# Designing an antibody Fv against a Brevibacillus monooxygenase

The target is antibiotic biosynthesis monooxygenase from Brevibacillus.

Target sequence (residues named without a prefix): MLTVFIEYKVKEEQREAYLQEMSRIPQQVAERGGRGYRFYEGLDQPCLFVESFEVEDETVYQAIKAWRTGDRRFAPYLAGGLEKMHVWAFQPVALGRS

Starting Fv (heavy chain H: and light chain L:, each numbered sequentially): VH: QVQLVQSGAEVKKPGSSVKVSCKASGGNVSYLISSWVRQAPGQGLEWMGGIVLQVGYTNYAQKFQGRVTITADESTSTAYMELSSLRSEDTAVYYCAREVFIKDPDDEDDPEFNVIWGQGTTVTVSS VL: QSALTQPASVSASPGQSITISCTGTSSDEGRLENVSWYQQHPGKAPKLLIFDVNKRPSGVSHRFSGSKSGNTASLTISGLQAEDEADYYCSSDLPPPTVVFGTGTKVTVL

Predicted structure:
Amino acid sequence: MLTVFIEYKVKEEQREAYLQEMSRIPQQVAERGGRGYRFYEGLDQPCLFVESFEVEDETVYQAIKAWRTGDRRFAPYLAGGLEKMHVWAFQPVALGRS
Amino acid sequence: QVQLVQSGAEVKKPGSSVKVSCKASGGNVSYLISSWVRQAPGQGLEWMGGIVLQVGYTNYAQKFQGRVTITADESTSTAYMELSSLRSEDTAVYYCAREVFIKDPDDEDDPEFNVIWGQGTTVTVSS
Amino acid sequence: QSALTQPASVSASPGQSITISCTGTSSDEGRLENVSWYQQHPGKAPKLLIFDVNKRPSGVSHRFSGSKSGNTASLTISGLQAEDEADYYCSSDLPPPTVVFGTGTKVTVL
């Protein structure tokens, strides 16, 4: 089980239009194996967005990463284009052993 | 101006392999996806596979799975398609295409999407 | 992967308008949201005419327009000219990098 984060900044003048484009993304992530989708905006950084969800394995993660970094629909909305869409996966680390 | 230049025509025997190159040059552009599309004589366009250039993720049409390999060399702006176990049915023109964003010097905040095609590479497979 | 269905040929006289359909299956749902159209003259590489259903890249004539209704996309060529005689392909942009092409339509100018 991996936790995926997707982070990018949206152009200020495009924020409302961008949110309309995002309306289908949670379902599309779910269809591709993402679970527990959440969507956040920076408290101190307007238009900085973070998406988070869990995936079963690295194969699912890599497919979603390719989809999101290759989906031209969102490029016009992003500050710096799709090159600035950052996608990472994190694995759990055991804490408190002994 | 963005151009894709492909390697030259090839004549191959059945059972051999071919590797076609596609070099991108020119323009103030960001490259998103590199695709390979073939067209047999008198036939339509057939997508073979592609690569998401930023992350190196490849996918292939089921028909070519196991015979086609697509790679990219970022340092030379060149993509490659290799097709193995050639047969006479593989006689076709092979195109590379790239999805790009073209930056206008006067409007860098609104890059223009386009798909740019190479000139095609004729591959003939004959005994 | 199923090909998108197009009519094999369409013909009309100069100055008329024609429409080329591109129909997906229900199993290809949602994919017509990113439909592109390509023009190909004999012996030449394809050229992008329309992307994202109805957007034209710079340098493409306003005589070309695109639309979508349900599971069918359409390319309309108004004011038909002799140089529009070519093959036309739709494509659906599935999750990157995957693309599916239509069966192709030959346009003849009478």
């Amino acid at each position: 089980m991996l936790t995926v984060f997707i982070e990018y900044k949206v152009k200020e003048e495009q924020r409302e239009a961008y949110l309309q484009e995002m309306s289908r993304i949670p379902q599309q992530v779910a269809e591709r194996g993402g679970r527990g989708y959440r969507f956040y905006e920076g408290l101190d950084q307007p238009c900085l967005f973070v998406e988070s969800f869990e995936v079963e394995d690295e194969t699912v993660y890599q497919a979603i990463k390719a989809w999101r970094t290759g989906d031209r629909r969102f490029a016009p909305y992003l500050a710096g284009g799709l090159e600035k869409m950052h996608v990472w996966a994190f694995q759990p680390v055991a804490l408190g052993r002994s | 101006q963005v151009q894709l230049v492909q390697s030259g025509a090839e004549v191959k025997k059945p059972g051999s392999s071919v590797k076609v190159s596609c070099k991108a040059s020119g323009g103030n552009v960001s490259y998103l996806i590199s695709s390979w599309v073939r067209q047999a004589p008198g036939q339509g366009l057939e997508w073979m596979g592609g690569i998401v250039l930023q992350v190196g993720y490849t996918n292939y049409a089921q028909k070519f799975q196991g015979r086609v390999t697509i790679t990219a060399d970022e340092s030379t702006s060149t993509a490659y398609m290799e097709l193995s176990s050639l047969r006479s049915e593989d006689t076709a023109v092979y195109y590379c295409a790239r999805e790009v964003f073209i930056k206008d010097p006067d409007d860098e905040d609104d890059p223009e999407f386009n798909v740019i095609w190479g000139q095609g590479t004729t591959v003939t497979v004959s005994s | 992967q199923s090909a998108l269905t197009q009519p094999a040929s369409v013909s009309a006289s100069p100055g008329q308008s024609i429409t080329i359909s591109c129909t997906g299956t229900s199993s290809d749902e949602g994919r017509l949201e990113n439909v592109s159209w390509y023009q190909q003259h004999p012996g030449k590489a394809p050229k992008l005419l329309i992307f994202d259903v109805n957007k034209r890249p710079s340098g493409v004539s306003h005589r070309f327009s695109g639309s979508k209704s349900g599971n069918t996309a359409s390319l309309t060529i108004s004011g038909l000219q002799a140089e529009d005689e070519a093959d036309y392909y739709c494509s659906s942009d599935l999750p990157p990098p995957t693309v599916v092409f239509g069966t192709g339509t030959k346009v003849t100018v009478l």

Every structure and every effect on binding here is a computed prediction, not a measurement.

## The residues around target R72

Q: H:F113, in CDR-H3, rests against target R72. True or false: with H:F113Y, predicted binding falls below that of the reference, our best design so far.

A: False; it is about the same, and the starting design remains the reference. Tyrosine keeps the packing and adds a hydrogen bond to R72, while H:S30 gains one to E83. Neither bond brings an evident benefit.

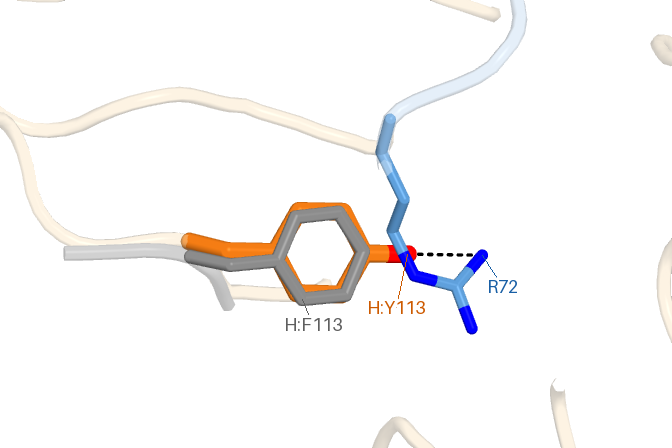
H:F113Y beside target R72, with the old side chain gray, the new one orange and the target blue. The close-ups each come from a single predicted structure, whose polar contacts are dashed; the discussion ignores those that don't recur across predictions.

Q: The swap H:F113D replaces that ring against R72 with a short acid. How does binding change?

A: Predicted binding erodes sharply. No reliable bound arrangement emerges, so there are no contacts to inspect. An opposite charge near R72 apparently cannot replace the ring.

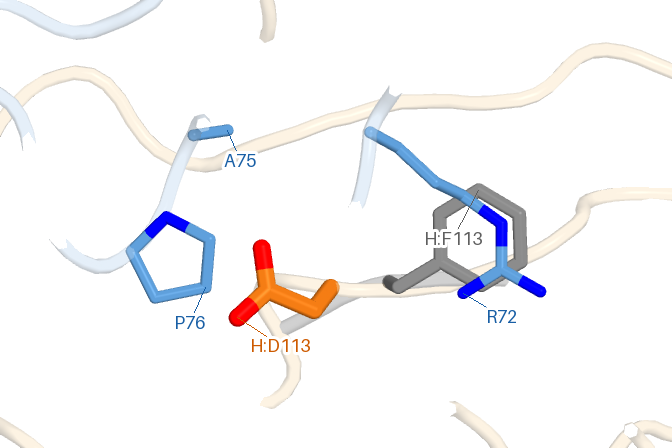
H:F113D with target R72, A75 and P76.

Q: H:E99, also in CDR-H3, forms a salt bridge with R72. Is binding diminished in the H:E99R variant?

A: Yes, it is predicted to be greatly diminished, and the Fv cannot be placed with confidence. The likely cause is that reversing the charge both removes a salt bridge and sets two positive side chains together.

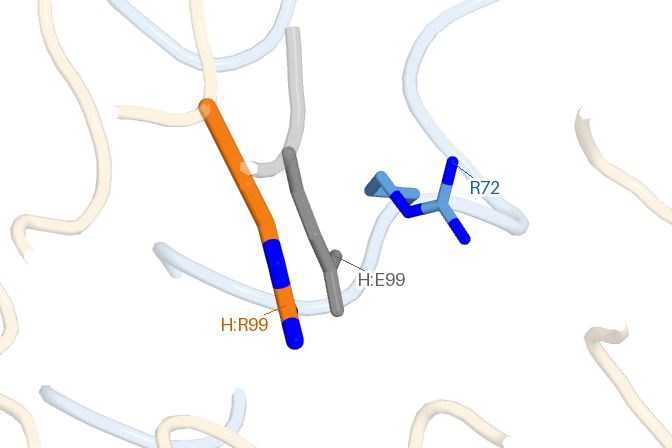
H:E99R with target R72.

Q: H:F113L offers R72 an aliphatic side chain in place of the ring it lies against. Would you say this variant binds more tightly or more loosely than the reference?

A: Far more loosely, by prediction, and again the bound arrangement is uncertain. Since tyrosine is tolerated while leucine and aspartate are not, the position probably needs a flat aromatic face, a good partner for arginine's planar guanidinium group.

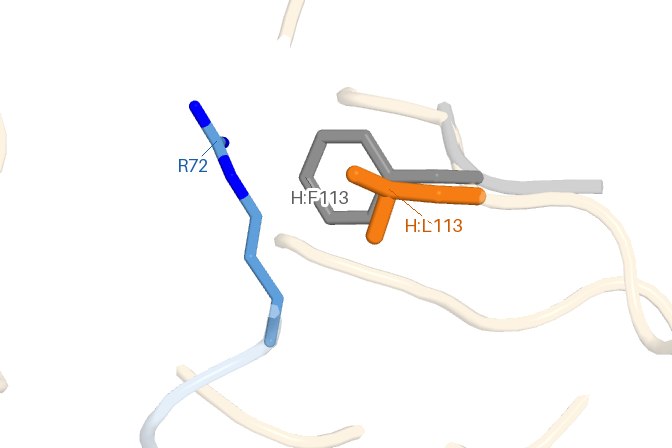
H:F113L with target R72.

Q: The framework residue L:F51 only grazes R72. Is L:F51I expected to increase affinity?

A: No; little change is expected, and the reference stays. Isoleucine makes no lasting contact with the target, which suggests that this peripheral ring contributes little.

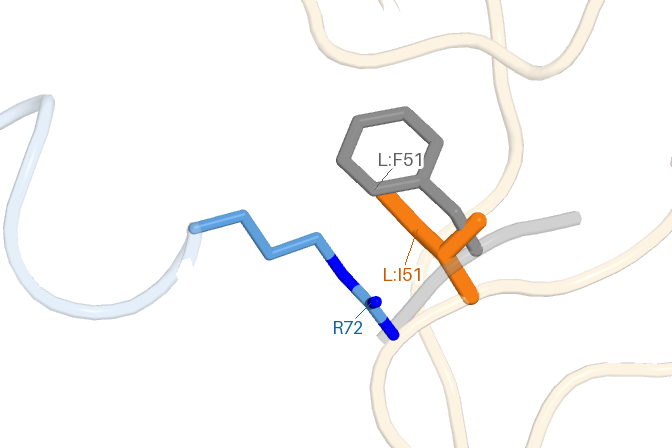
L:F51I with target R72.

## CDR-L3 and CDR-H2

Q: L:P95, in CDR-L3, just brushes target R32. Is the L:P95D variant worse at binding than the reference?

A: No, it is predicted to be better, and it becomes the reference. Aspartate forms a salt bridge with R32, probably turning a near miss into a useful charge pair.

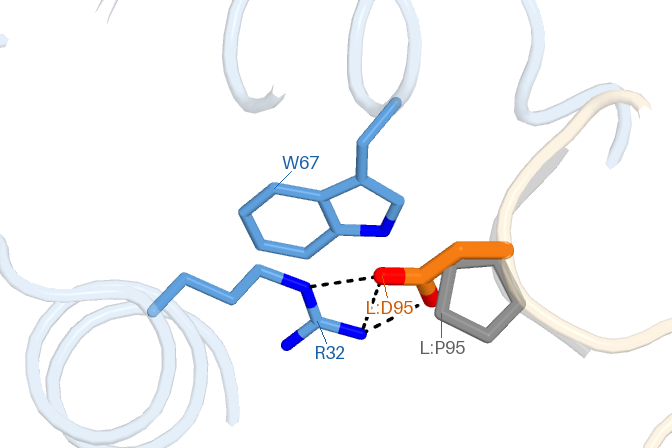
L:P95D with target R32 and W67.

Q: H:Q54, in CDR-H2, makes only faint contact with T69, L82, E83 and M85. True or false: with H:Q54R, the Fv no longer binds as well as the reference.

A: False; modelled binding improves, and the swap is carried forward with L:P95D. Arginine hydrogen-bonds to the backbone of L82 and M85 and lies against E83. Its length and multiple donors likely let it engage carbonyls that glutamine reaches poorly.

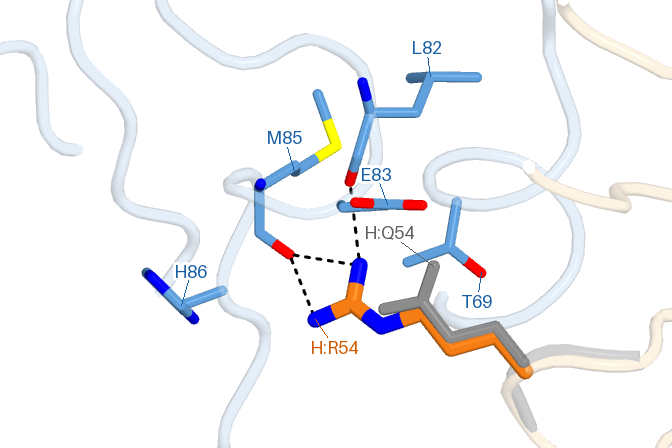
H:Q54R with target T69, L82, E83, M85 and H86.

## Along CDR-H3

Q: In this new reference, H:F113 still leans on R72. Briefly, what does H:F113Y do to binding now?

A: It leaves predicted binding about as is, and is not kept. The hydrogen bond to R72 forms again alongside the packing, and the starting design's salt bridge between L:E33 and R24 reappears.

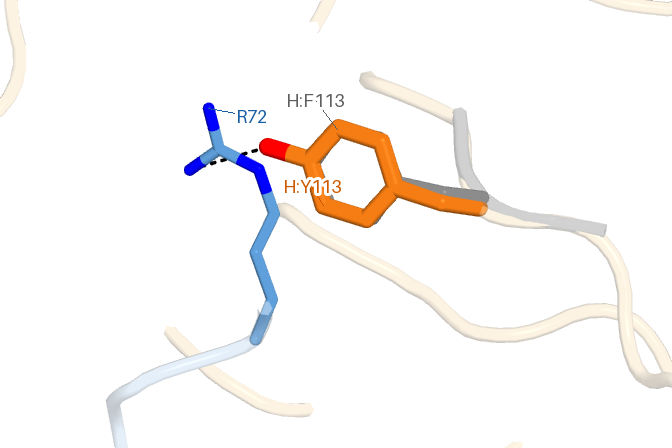
H:F113Y with target R72.

Q: H:D110, in CDR-H3, has no consistent partner on the target. Does H:D110Y diminish binding?

A: No; predicted binding is enhanced, and the swap joins the reference. Tyrosine packs against K11 and hydrogen-bonds to E13 and Q14, both in a target helix. Elsewhere, H:L32 regains contact with R72, as L:E33 does with R24. The larger side chain probably spans a gap that aspartate cannot, offering both a packing surface and a polar tip.

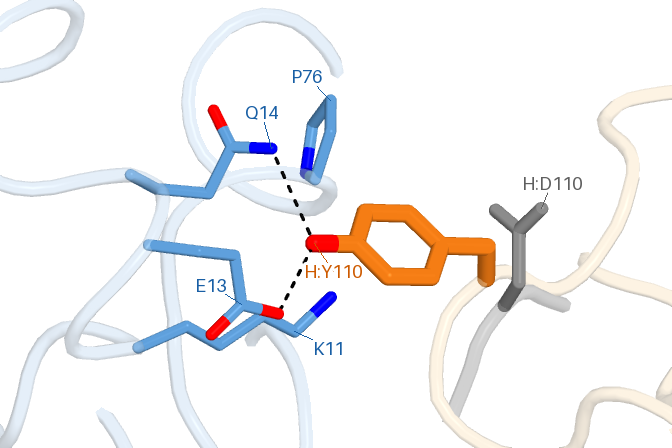
H:D110Y with target K11, E13, Q14 and P76.

Q: With H:Y110 in the loop, H:F113 continues to sit against R72. Could you tell me whether H:F113Y now tightens or loosens binding?

A: Neither; computed binding is about equal, so phenylalanine stays. Tyrosine again packs and hydrogen-bonds with R72. Perhaps that bond only repays the cost of taking the hydroxyl out of water.

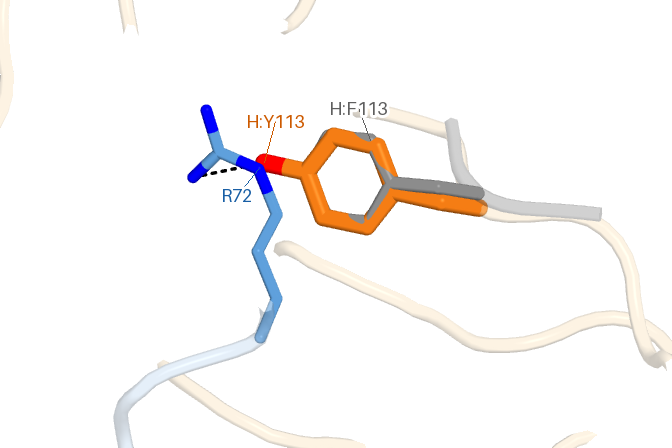
H:F113Y with target R72.

## Across CDR-L3, CDR-H1 and CDR-H2

Q: L:D95 holds a salt bridge to R32. Should we expect L:D95F to raise affinity?

A: No; a decrease is expected, and aspartate is retained. Phenylalanine lies against R32, and L:N34 picks up contact with R73, but the salt bridge is gone. At this arginine, packing seems to be worth less than a charge pair.

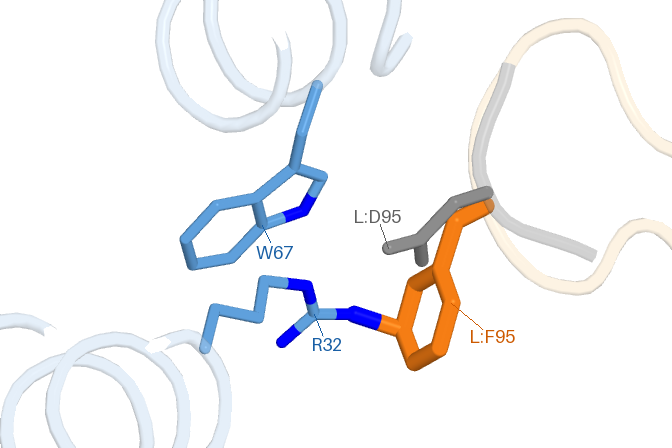
L:D95F with target R32 and W67.

Q: H:I33, in CDR-H1, scarcely reaches target G70. Is the H:I33Y variant a worse binder than the reference?

A: Yes, far worse in the prediction. Tyrosine gets no better hold on G70, and neighbouring H:L32 loses its own contact there, although H:S30 gains a hydrogen bond to E83. The bulky ring may displace the loop, but these contacts hardly explain so large a loss.

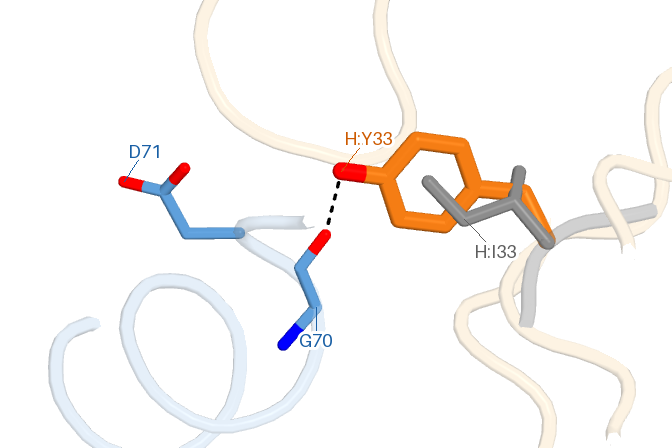
H:I33Y with target G70 and D71.

Q: H:Y57, in CDR-H2, covers Q62, A63 and A66 on a target helix. True or false: with H:Y57I, the Fv binds less well than the reference.

A: True, it is predicted to bind less well. Isoleucine touches Q62, K65 and A66 but misses A63, and H:V55 shifts from A66 to T69. A broad ring likely fits over the small alanines better than a branched side chain does.

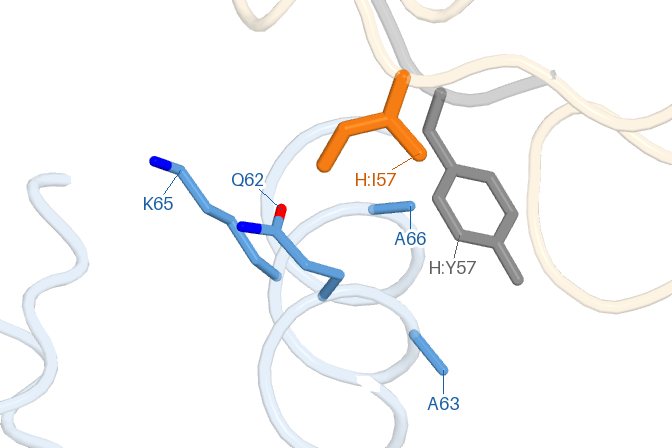
H:Y57I with target Q62, A63, K65 and A66.

Q: H:S30, in CDR-H1, is in marginal contact with E83. In short, how does H:S30N change binding?

A: Modelled binding stays about level, and the reference is unchanged. Asparagine settles against E83, but this contact appears to add little.

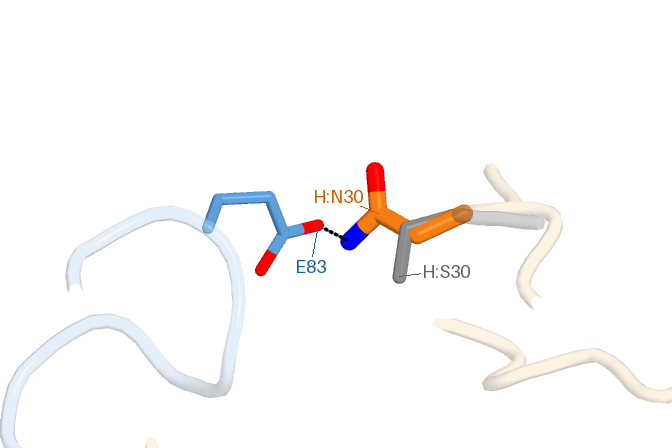
H:S30N with target E83.

Q: This trial returns to H:Y57 and its contacts with Q62, A63 and A66. Is binding diminished with H:Y57L?

A: Yes, the predicted loss is large. Leucine keeps only A66. Although H:V52 gains contact with A66 and H:R54 with T69, H:L32 loses G70, H:R54 loses E83, and H:Y110 loses its hydrogen bond to Q14. Together with the isoleucine trial, this suggests that tyrosine helps seat the heavy chain on the target.

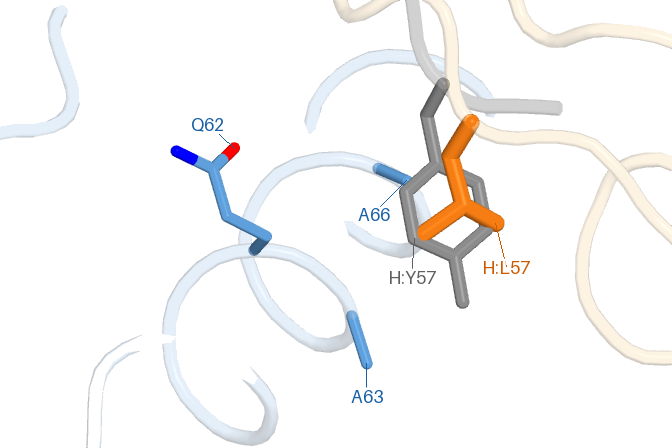
H:Y57L with target Q62, A63 and A66.

Q: L:D95M puts a flexible, uncharged side chain in place of the acid paired with R32. Would you expect tighter or looser binding than the reference?

A: Looser, according to the prediction, so the swap is dropped. Methionine contacts R32 and W67, and L:N34 again meets R73. Proline, phenylalanine and methionine all trail aspartate here, which points to the negative charge as the useful feature.

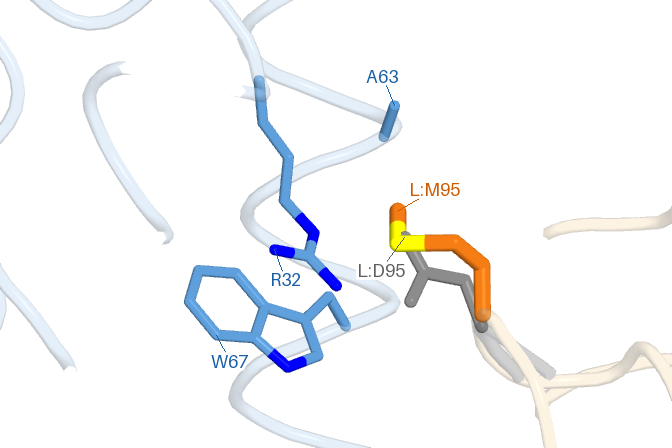
L:D95M with target R32, A63 and W67.

## The whole interface

The best design carries L:P95D/H:Q54R/H:D110Y. It is predicted to bind far better than the starting Fv, and its interface is modelled with confidence.

Final sequence: VH: QVQLVQSGAEVKKPGSSVKVSCKASGGNVSYLISSWVRQAPGQGLEWMGGIVLRVGYTNYAQKFQGRVTITADESTSTAYMELSSLRSEDTAVYYCAREVFIKDPDDEDYPEFNVIWGQGTTVTVSS VL: QSALTQPASVSASPGQSITISCTGTSSDEGRLENVSWYQQHPGKAPKLLIFDVNKRPSGVSHRFSGSKSGNTASLTISGLQAEDEADYYCSSDLDPPTVVFGTGTKVTVL

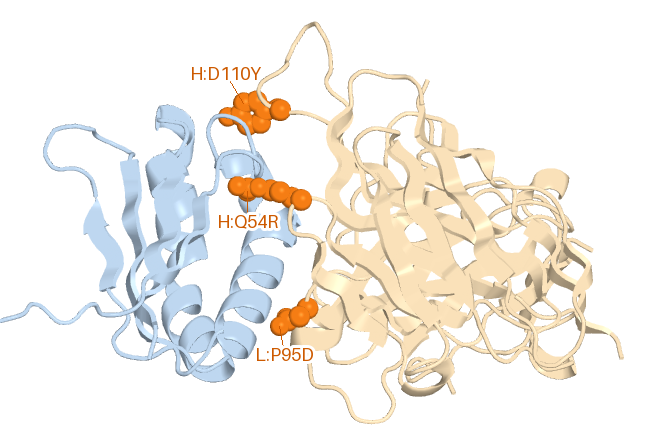
The whole final complex, with the target pale blue, the binder pale orange and the side chains changed by L:P95D/H:Q54R/H:D110Y as orange spheres.

The predictions favor a binder that surrounds target R72 with acids and rings. H:E99, L:D52 and L:D93 supply salt bridges, while H:F101 and H:F113 pack against it, helped by H:L32. Of these, only H:E99 and H:F113 are probed by swaps, and the latter accepts tyrosine about as well as phenylalanine. The helix bearing Q62, A63 and A66 prefers the broad ring of H:Y57.

Around this core, the predicted gains come from giving underused positions a matching partner: an acid at L:95 for R32, a long hydrogen-bond donor at H:54 for the backbone of L82 and M85, and tyrosine at H:110 for K11, E13 and Q14.

The predictions disfavor reversing the charge of H:E99, removing the ring from H:F113 or H:Y57, making L:D95 hydrophobic, and enlarging H:I33 to tyrosine. An extra contact alone, as with H:F113Y or H:S30N, need not improve predicted binding.